# Nanobody substitutions against a SnoaL-like protein

The target is a SnoaL-like domain-containing protein from Betaproteobacteria: MNLMVTIPQHGKAGELHDMRTFLADVDQFFVIEAWRVQVEECLGEGALSIEKRSGADATMSDREFRAAYEGIYQTIDGSFVGMQGGVQKCSLLAVDSTCWEISGSVEFERHMVSRYGSWPTTR

The starting nanobody, numbered sequentially along its chain, is: QVQLVESGGGLVQPGGSLRLSCAASGSISSMALMGWYRQAPGEQRESVASMFRRGLINYADSVKGRFTISRDNAKNTVALQMNSLKPEDTAVYYCHALEVRGRSGTDYWGQGTQVTVSS

Backbone model:
Amino acid sequence: MNLMVTIPQHGKAGELHDMRTFLADVDQFFVIEAWRVQVEECLGEGALSIEKRSGADATMSDREFRAAYEGIYQTIDGSFVGMQGGVQKCSLLAVDSTCWEISGSVEFERHMVSRYGSWPTTR
Amino acid sequence: QVQLVESGGGLVQPGGSLRLSCAASGSISSMALMGWYRQAPGEQRESVASMFRRGLINYADSVKGRFTISRDNAKNTVALQMNSLKPEDTAVYYCHALEVRGRSGTDYWGQGTQVTVSS
């Protein structure tokens, strides 16, 4: 019984998959106007600013989020909720530097598993 | 392996409160993620509340300010305090835990407990 899909953060060659990777996938399925972002820890350029801002349960416009997350190559623990018209369209949770728990439409979920593999994975 | 068992569901009038409890058969202190999901008939399941091991707590917008997730590591339980209940909160509520071991792990799910909000 699954209420979402789970994909690995690491690809077969060890490459990291994070929000800057997934935004192109999200664009195929949703029109996102704003992101509710809560990040406990992430790595990359701008990480401290993202972590501090998330403590206030901040909502960012899509444009602001994309700019802020451009330099972030790994999210250790974090929550990203994509919204249109104040309504949640998708949710992506980075867990323990290991996997992403993802929900949205059935079509989006299947796409993400097809593209990134399912968790747990054997490498 | 860890088994999760929910309790505390029931029938309540709008504006009422319920406290759900999830008892685990093993230690929950090291779970990477614990939380509650719900599913209403004919709808997709949704995350209600999540608690990351490192302290992050996330709530669905529809329950924020009304629901509170907590855990008791000594009793191996996770709870969901649900206040100001609305008819749209009617669903089966499932306890979830994610155990991570290196680059693999296990999702654990409870059997679910029914919450019905109706006059």
């Amino acid at each position: 019984m699954n209420l979402m899909v789970t994909i690995p953060q690491h690809g077969k060659a060890g490459e990291l998959h994070d929000m800057r990777t997934f935004l192109a996938d999200v664009d195929q399925f949703f029109v996102i106007e704003a992101w509710r972002v809560q990040v406990e820890e992430c790595l990359g350029e701008g990480a401290l600013s993202i972590e501090k801002r998330s403590g206030a349960d901040a909502t960012m416009s899509d444009r602001e989020f994309r700019a802020a997350y451009e330099g972030i190559y790994q999210t250790i623990d974090g929550s990203f909720v994509g919204m249109q018209g104040g309504v949640q369209k998708c949710s992506l949770l980075a867990v323990d530097s290991t996997c992403w728990e993802i929900s949205g439409s059935v079509e989006f979920e299947r796409h993400m598993v097809s593209r990134y593999g399912s968790w747990p994975t054997t490498r | 392996q860890v088994q999760l068992v929910e309790s505390g569901g029931g029938l309540v009038q709008p504006g009422g409160s319920l406290r759900l409890s999830c008892a685990a058969s093993g230690s929950i202190s090291s779970m990477a993620l614990m939380g509650w999901y719900r599913q209403a008939p004919g709808e997709q399941r949704e995350s209600v509340a999540s608690m990351f091991r490192r302290g992050l707590i996330n709530y669905a917008d529809s329950v924020k300010g009304r629901f509170t997730i907590s855990r008791d590591n000594a009793k191996n339980t996770v709870a969901l305090q649900m206040n100001s209940l609305k008819p749209e909160d009617t669903a089966v509520y499932y306890c979830h835990a994610l155990e991570v071991r290196g680059r693999s792990g296990t999702d654990y799910w409870g059997q679910g407990t029914q919450v019905t909000v109706s006059s």

All structures and binding effects described here are computed predictions, not measurements.

## Mutant 1

Q: What does Leu56Tyr do in the nanobody's CDR2?

A: The mutant is predicted to bind far worse. Leucine rests against the target's Gln38 and Gly78. Tyrosine keeps Gln38 but trades Gly78 for Glu40, and the binder's Phe52 slips off target Val95. The ring may be too bulky for this spot.

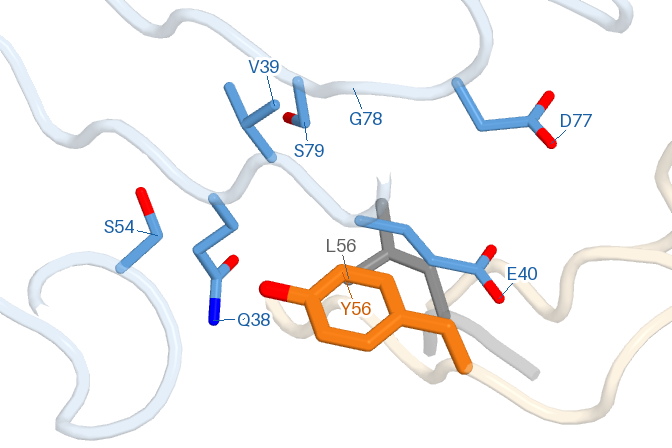
Leu56Tyr near target Gln38, Glu40 and Gly78, with the old side chain gray, the new one orange and target residues blue. Throughout, dashed lines are the polar contacts of just the one model drawn; a bond that most other predictions lack is treated as absent in the text.

## Mutant 2

Q: How do Leu33Pro in CDR1 and Ile57Ala in CDR2 fare together?

A: They are predicted to impair binding. Proline keeps leucine's contact with target Val95 and adds Leu93, while position 57 only grazes target Gln38 either way. However, the binder's Ala32, Phe52 and Leu56 lose target Asp96, Val95 and Gly78, respectively. The substitutions' separate effects are unknown.

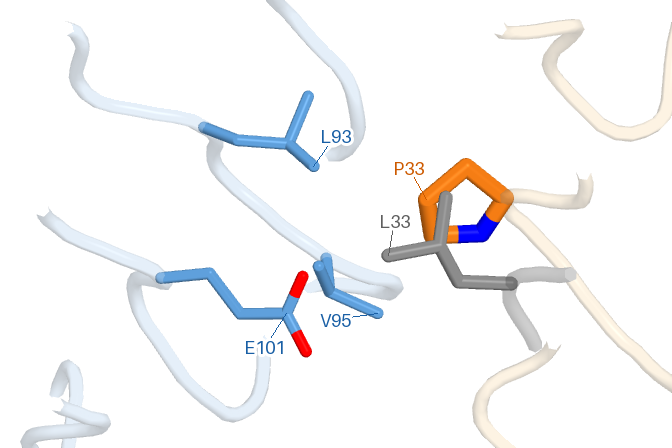
Leu33Pro beside target Leu93 and Val95.

## Mutant 3

Q: What follows from His96Val with Gly102His, both in CDR3?

A: This pair is predicted to be very damaging. Beforehand, His96 lies against target Met4 and Gly102 just brushes target Thr98. The mutant cannot be placed reliably on the target, so there are no new contacts to explain the result.

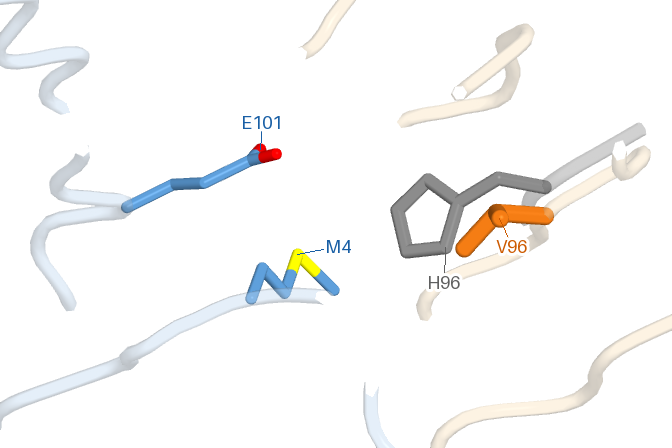
His96Val near target Met4 and Glu101.

## Mutant 4

Q: What happens with Arg54Pro in CDR2?

A: Binding is predicted to be far worse. Arginine forms a salt bridge with target Glu41, and without it no dependable complex emerges. Proline removes the positive charge and restricts the backbone, and either could matter.

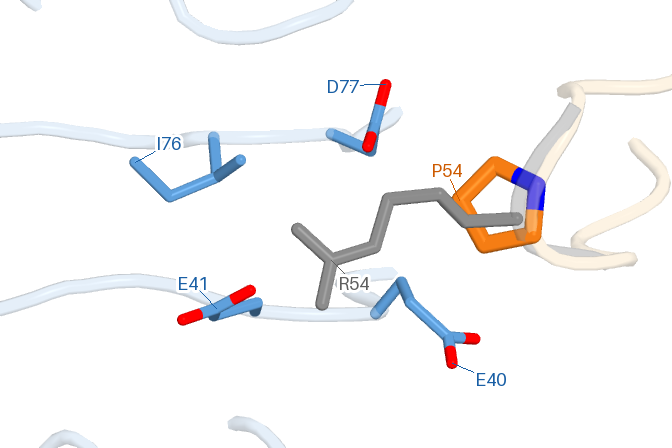
Arg54Pro near target Glu40, Glu41 and Asp77.

## Mutant 5

Q: What about Ala32Leu in CDR1 together with Phe52Leu in CDR2?

A: The combination is predicted to impair binding severely. Ala32 originally touches target Asp96, and Phe52 lies across target Asp77, Leu93 and Val95. The mutant's position is too uncertain to show whether added bulk or the missing ring is responsible.

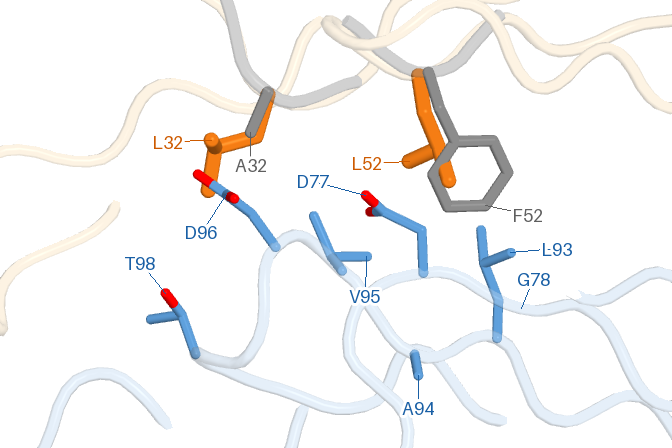
Ala32Leu and Phe52Leu near target Asp77, Leu93, Val95 and Asp96.

## Mutant 6

Q: What is the effect of Asn58Phe in CDR2 with Val100Ile in CDR3?

A: The mutant is predicted to bind better, and it becomes the best design so far. Phenylalanine gives up asparagine's hydrogen bond to target Ser79 but still touches that residue, and it reaches Val81 and Leu93 on the target's strands. Isoleucine keeps valine's contact with target Thr98 and adds Trp119. Both substitutions plausibly bury more hydrophobic surface, though neither can be credited alone.

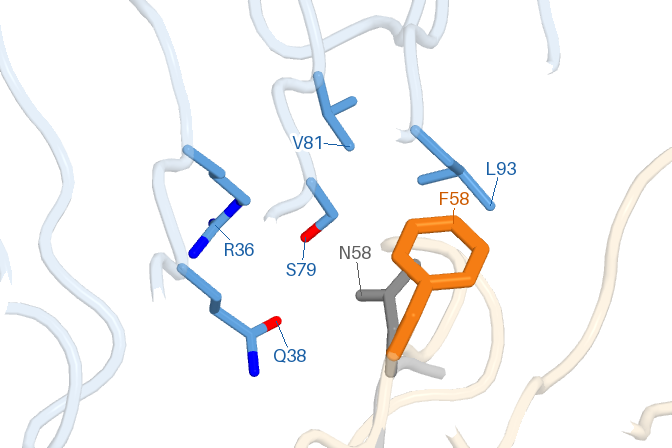
Asn58Phe beside target Ser79, Val81 and Leu93.

## Mutant 7

Q: With Phe58 and Ile100 carried forward, what does Leu56Arg do?

A: It is predicted to be very damaging. Arginine leaves target Gln38 and Gly78 to lie against Glu40, without forming a salt bridge. The binder's Ile57 loses its backbone hydrogen bond to target Gln38, and Phe58 loses target Val81. The substitution seems to unsettle its neighbours.

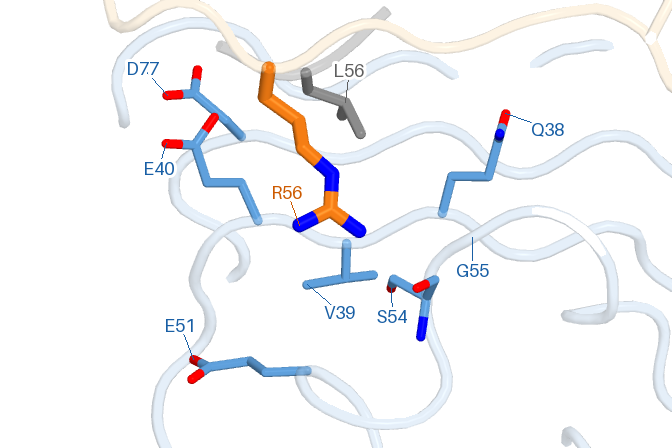
Leu56Arg near target Gln38 and Glu40.

## Mutant 8

Q: How does Arg54Gly compare with the best design so far?

A: It is predicted to bind far worse. In that design, Arg54 pairs with both Glu41 and Asp77 of the target, whereas glycine merely skims target Glu40. Since flexible glycine and rigid proline both fare badly, the lost arginine side chain is the likely common cause.

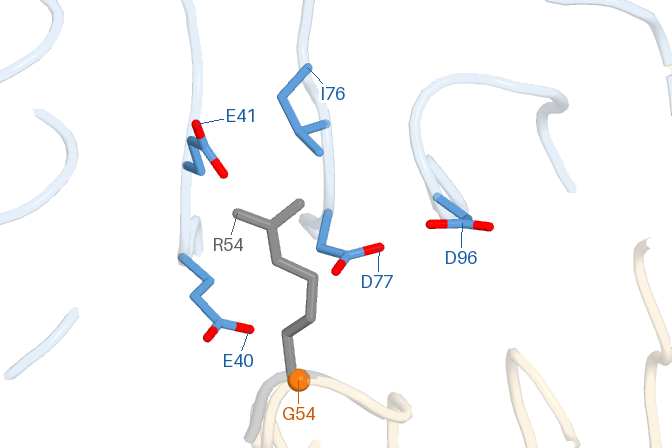
Arg54Gly near target Glu40, Glu41 and Asp77.

## Mutant 9

Q: What comes of Gly105Ile in CDR3?

A: The substitution is predicted to impair binding. Glycine hardly meets target Trp119 and Pro120, while isoleucine presses against target Thr98, Cys99 and Trp119. But the binder's Leu98 and Ile100 both lose Trp119, so the new side chain appears to displace existing packing.

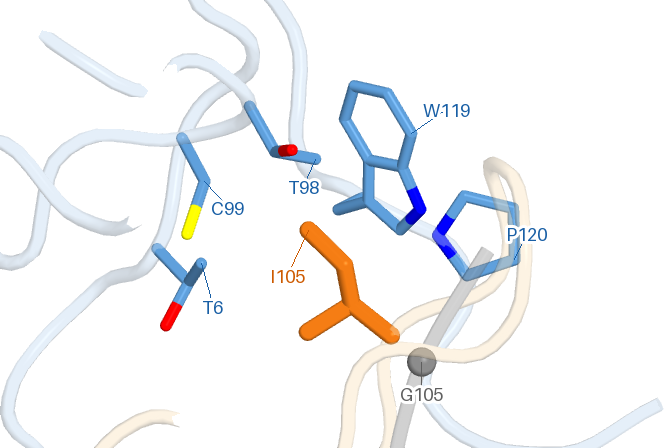
Gly105Ile beside target Thr98, Cys99 and Trp119.

## Mutant 10

Q: How does Leu56Lys fare?

A: Far worse binding is predicted. Like arginine, lysine trades target Gln38 and Gly78 for Glu40. Again the binder's Ile57 loses its hydrogen bond and Phe58 loses target Val81. Leucine's compact shape probably matters more here than placing a positive charge near an acid.

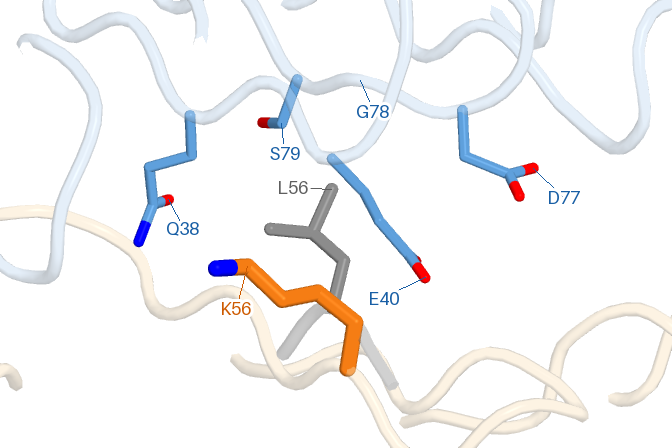
Leu56Lys near target Gln38, Glu40 and Gly78.

## Mutant 11

Q: What happens when Arg54Asp accompanies Gly105Met?

A: The pair is predicted to be highly damaging. No trustworthy binding arrangement is found. Aspartate would put a negative charge where arginine paired with target Glu41 and Asp77, and methionine adds bulk where glycine skimmed target Trp119 and Pro120. Either could contribute.

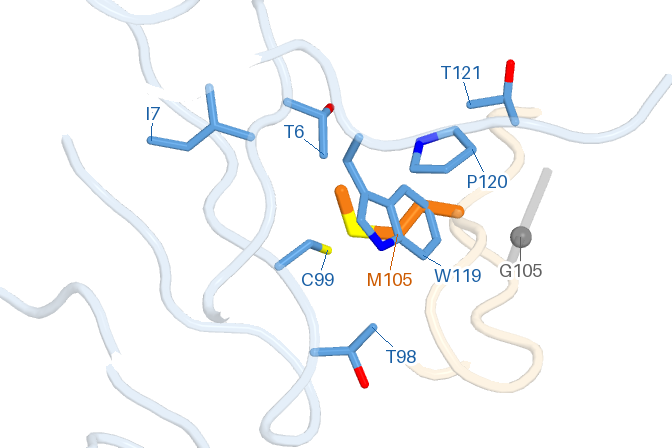
Gly105Met laid onto the earlier design's pose, near target Thr98, Trp119 and Pro120.

## Mutant 12

Q: What do Leu33Pro and Ile57Ala do now that Phe58 and Ile100 are present?

A: This time the mutant is predicted to bind far worse. Proline retains target Val95, and alanine retains the backbone hydrogen bond to target Gln38, yet the nanobody shifts. Its framework Tyr37 loses target Met4 and Glu101, and its Phe52 loses Val95. A new salt bridge from binder Arg54 to target Glu40 evidently does not compensate.

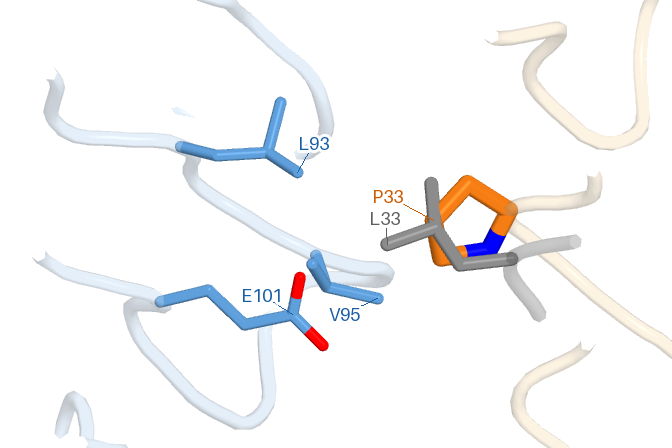
Leu33Pro near target Leu93, Val95 and Glu101.

## Mutant 13

Q: What does Leu33Arg do in CDR1?

A: It is predicted to impair binding greatly. Arginine exchanges leucine's packing against target Val95 for a salt bridge with target Glu101. The nanobody moves, and its Tyr37 loses both Met4 and the hydrogen bond to that same glutamate. Leucine may help hold the nanobody in its original position.

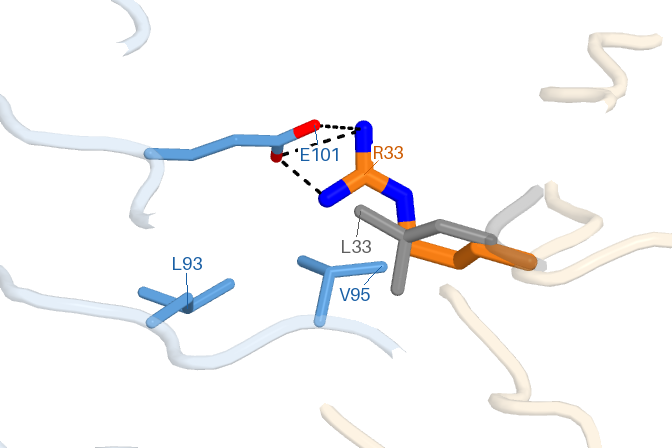
Leu33Arg near target Val95 and Glu101.

## Mutant 14

Q: What results from Leu56Arg combined with Asp107His in CDR3?

A: The mutant is predicted to bind worse. Arginine gives up target Gln38 and Gly78, hydrogen bonding instead to target Val39, Glu40 and Ser54. Histidine replaces an aspartate close to the like-charged target Glu101 and meets target Thr121 and Thr122. The binder's Ile57 and Phe58 suffer the same losses as with Leu56Arg alone, which points to arginine as the liability.

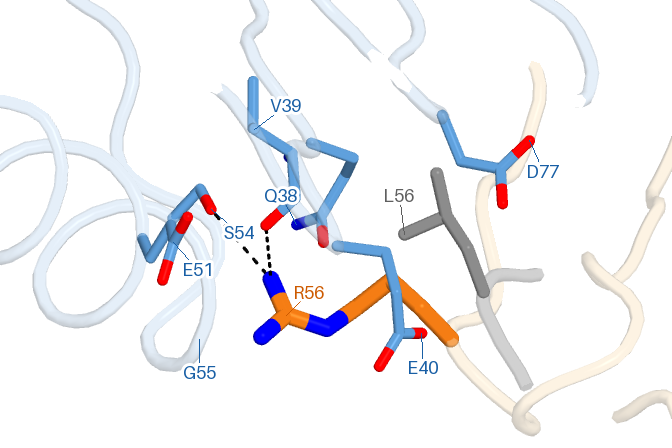
Leu56Arg near target Val39, Glu40 and Ser54.

## Mutant 15

Q: And what does Asp107His do by itself?

A: It is predicted to improve binding greatly, giving a new best design so far. The negative charge beside target Glu101 disappears, and histidine settles against target Met4 and Thr6. Elsewhere, the binder's Phe58 gains target Ser91. Relief of repulsion and added packing may both contribute.

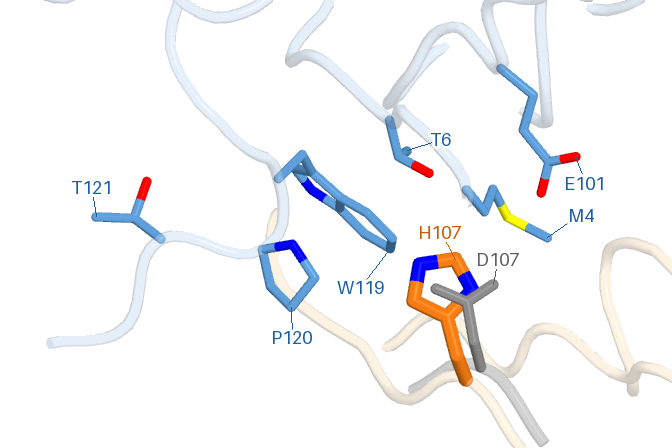
Asp107His beside target Met4, Thr6 and Glu101.

## Mutant 16

Q: With His107 carried forward, what is the effect of Phe52Leu?

A: This substitution is predicted to be very damaging. Leucine keeps target Asp77 and Val95 but no longer reaches Leu93, and the binder's Phe58 loses target Val81 and Ser91. The broad ring seems necessary to span this surface, consistent with the earlier mutant containing Phe52Leu.

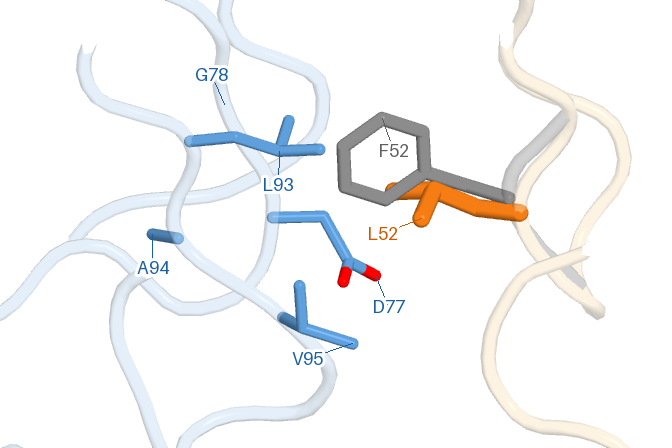
Phe52Leu near target Asp77, Leu93 and Val95.

## Mutant 17

Q: How does His107Asn fare?

A: It is predicted to bind worse. Histidine sits snugly against target Met4 and Thr6, whereas asparagine makes only glancing contact with them and with target Glu101 and Thr121. Asparagine also lacks a negative charge, so histidine's advantage probably includes the packing of its ring.

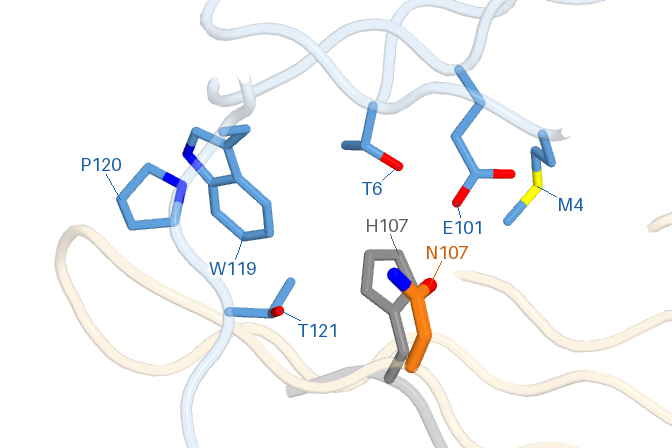
His107Asn near target Met4, Thr6 and Glu101.

## What the target wants

The best design overall carries Asn58Phe, Val100Ile and Asp107His, and it is predicted to bind far better than the starting nanobody.

Its sequence is: QVQLVESGGGLVQPGGSLRLSCAASGSISSMALMGWYRQAPGEQRESVASMFRRGLIFYADSVKGRFTISRDNAKNTVALQMNSLKPEDTAVYYCHALEIRGRSGTHYWGQGTQVTVSS

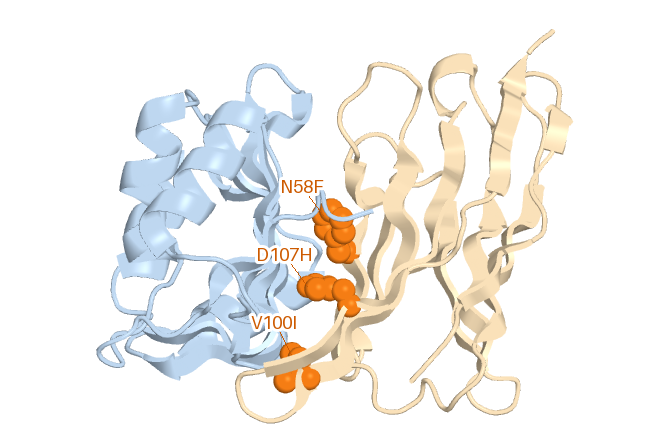
The final complex, with the target pale blue, the binder pale orange and the side chains that differ from the start as orange spheres.

The predictions favor hydrophobic coverage of the target's strands. Binder Phe52 spans target Leu93 and Val95, and Leu33 also rests on Val95. Binder Leu56 fits against target Gln38 and Gly78, where tyrosine, arginine and lysine all fare badly. Phe58 over target Val81 and Leu93, and Ile100 against target Trp119, are favored as a pair.

Charge is favored selectively. Binder position 54 suits arginine, facing target Glu41. Position 107 suits histidine against target Met4 and Thr6, rather than aspartate near Glu101 or the smaller asparagine.

The predictions argue against shrinking the binder's Phe52, adding bulk at its Gly105, or putting long charged side chains in place of its Leu33 or Leu56. New contacts tend not to pay when they displace the packing already there.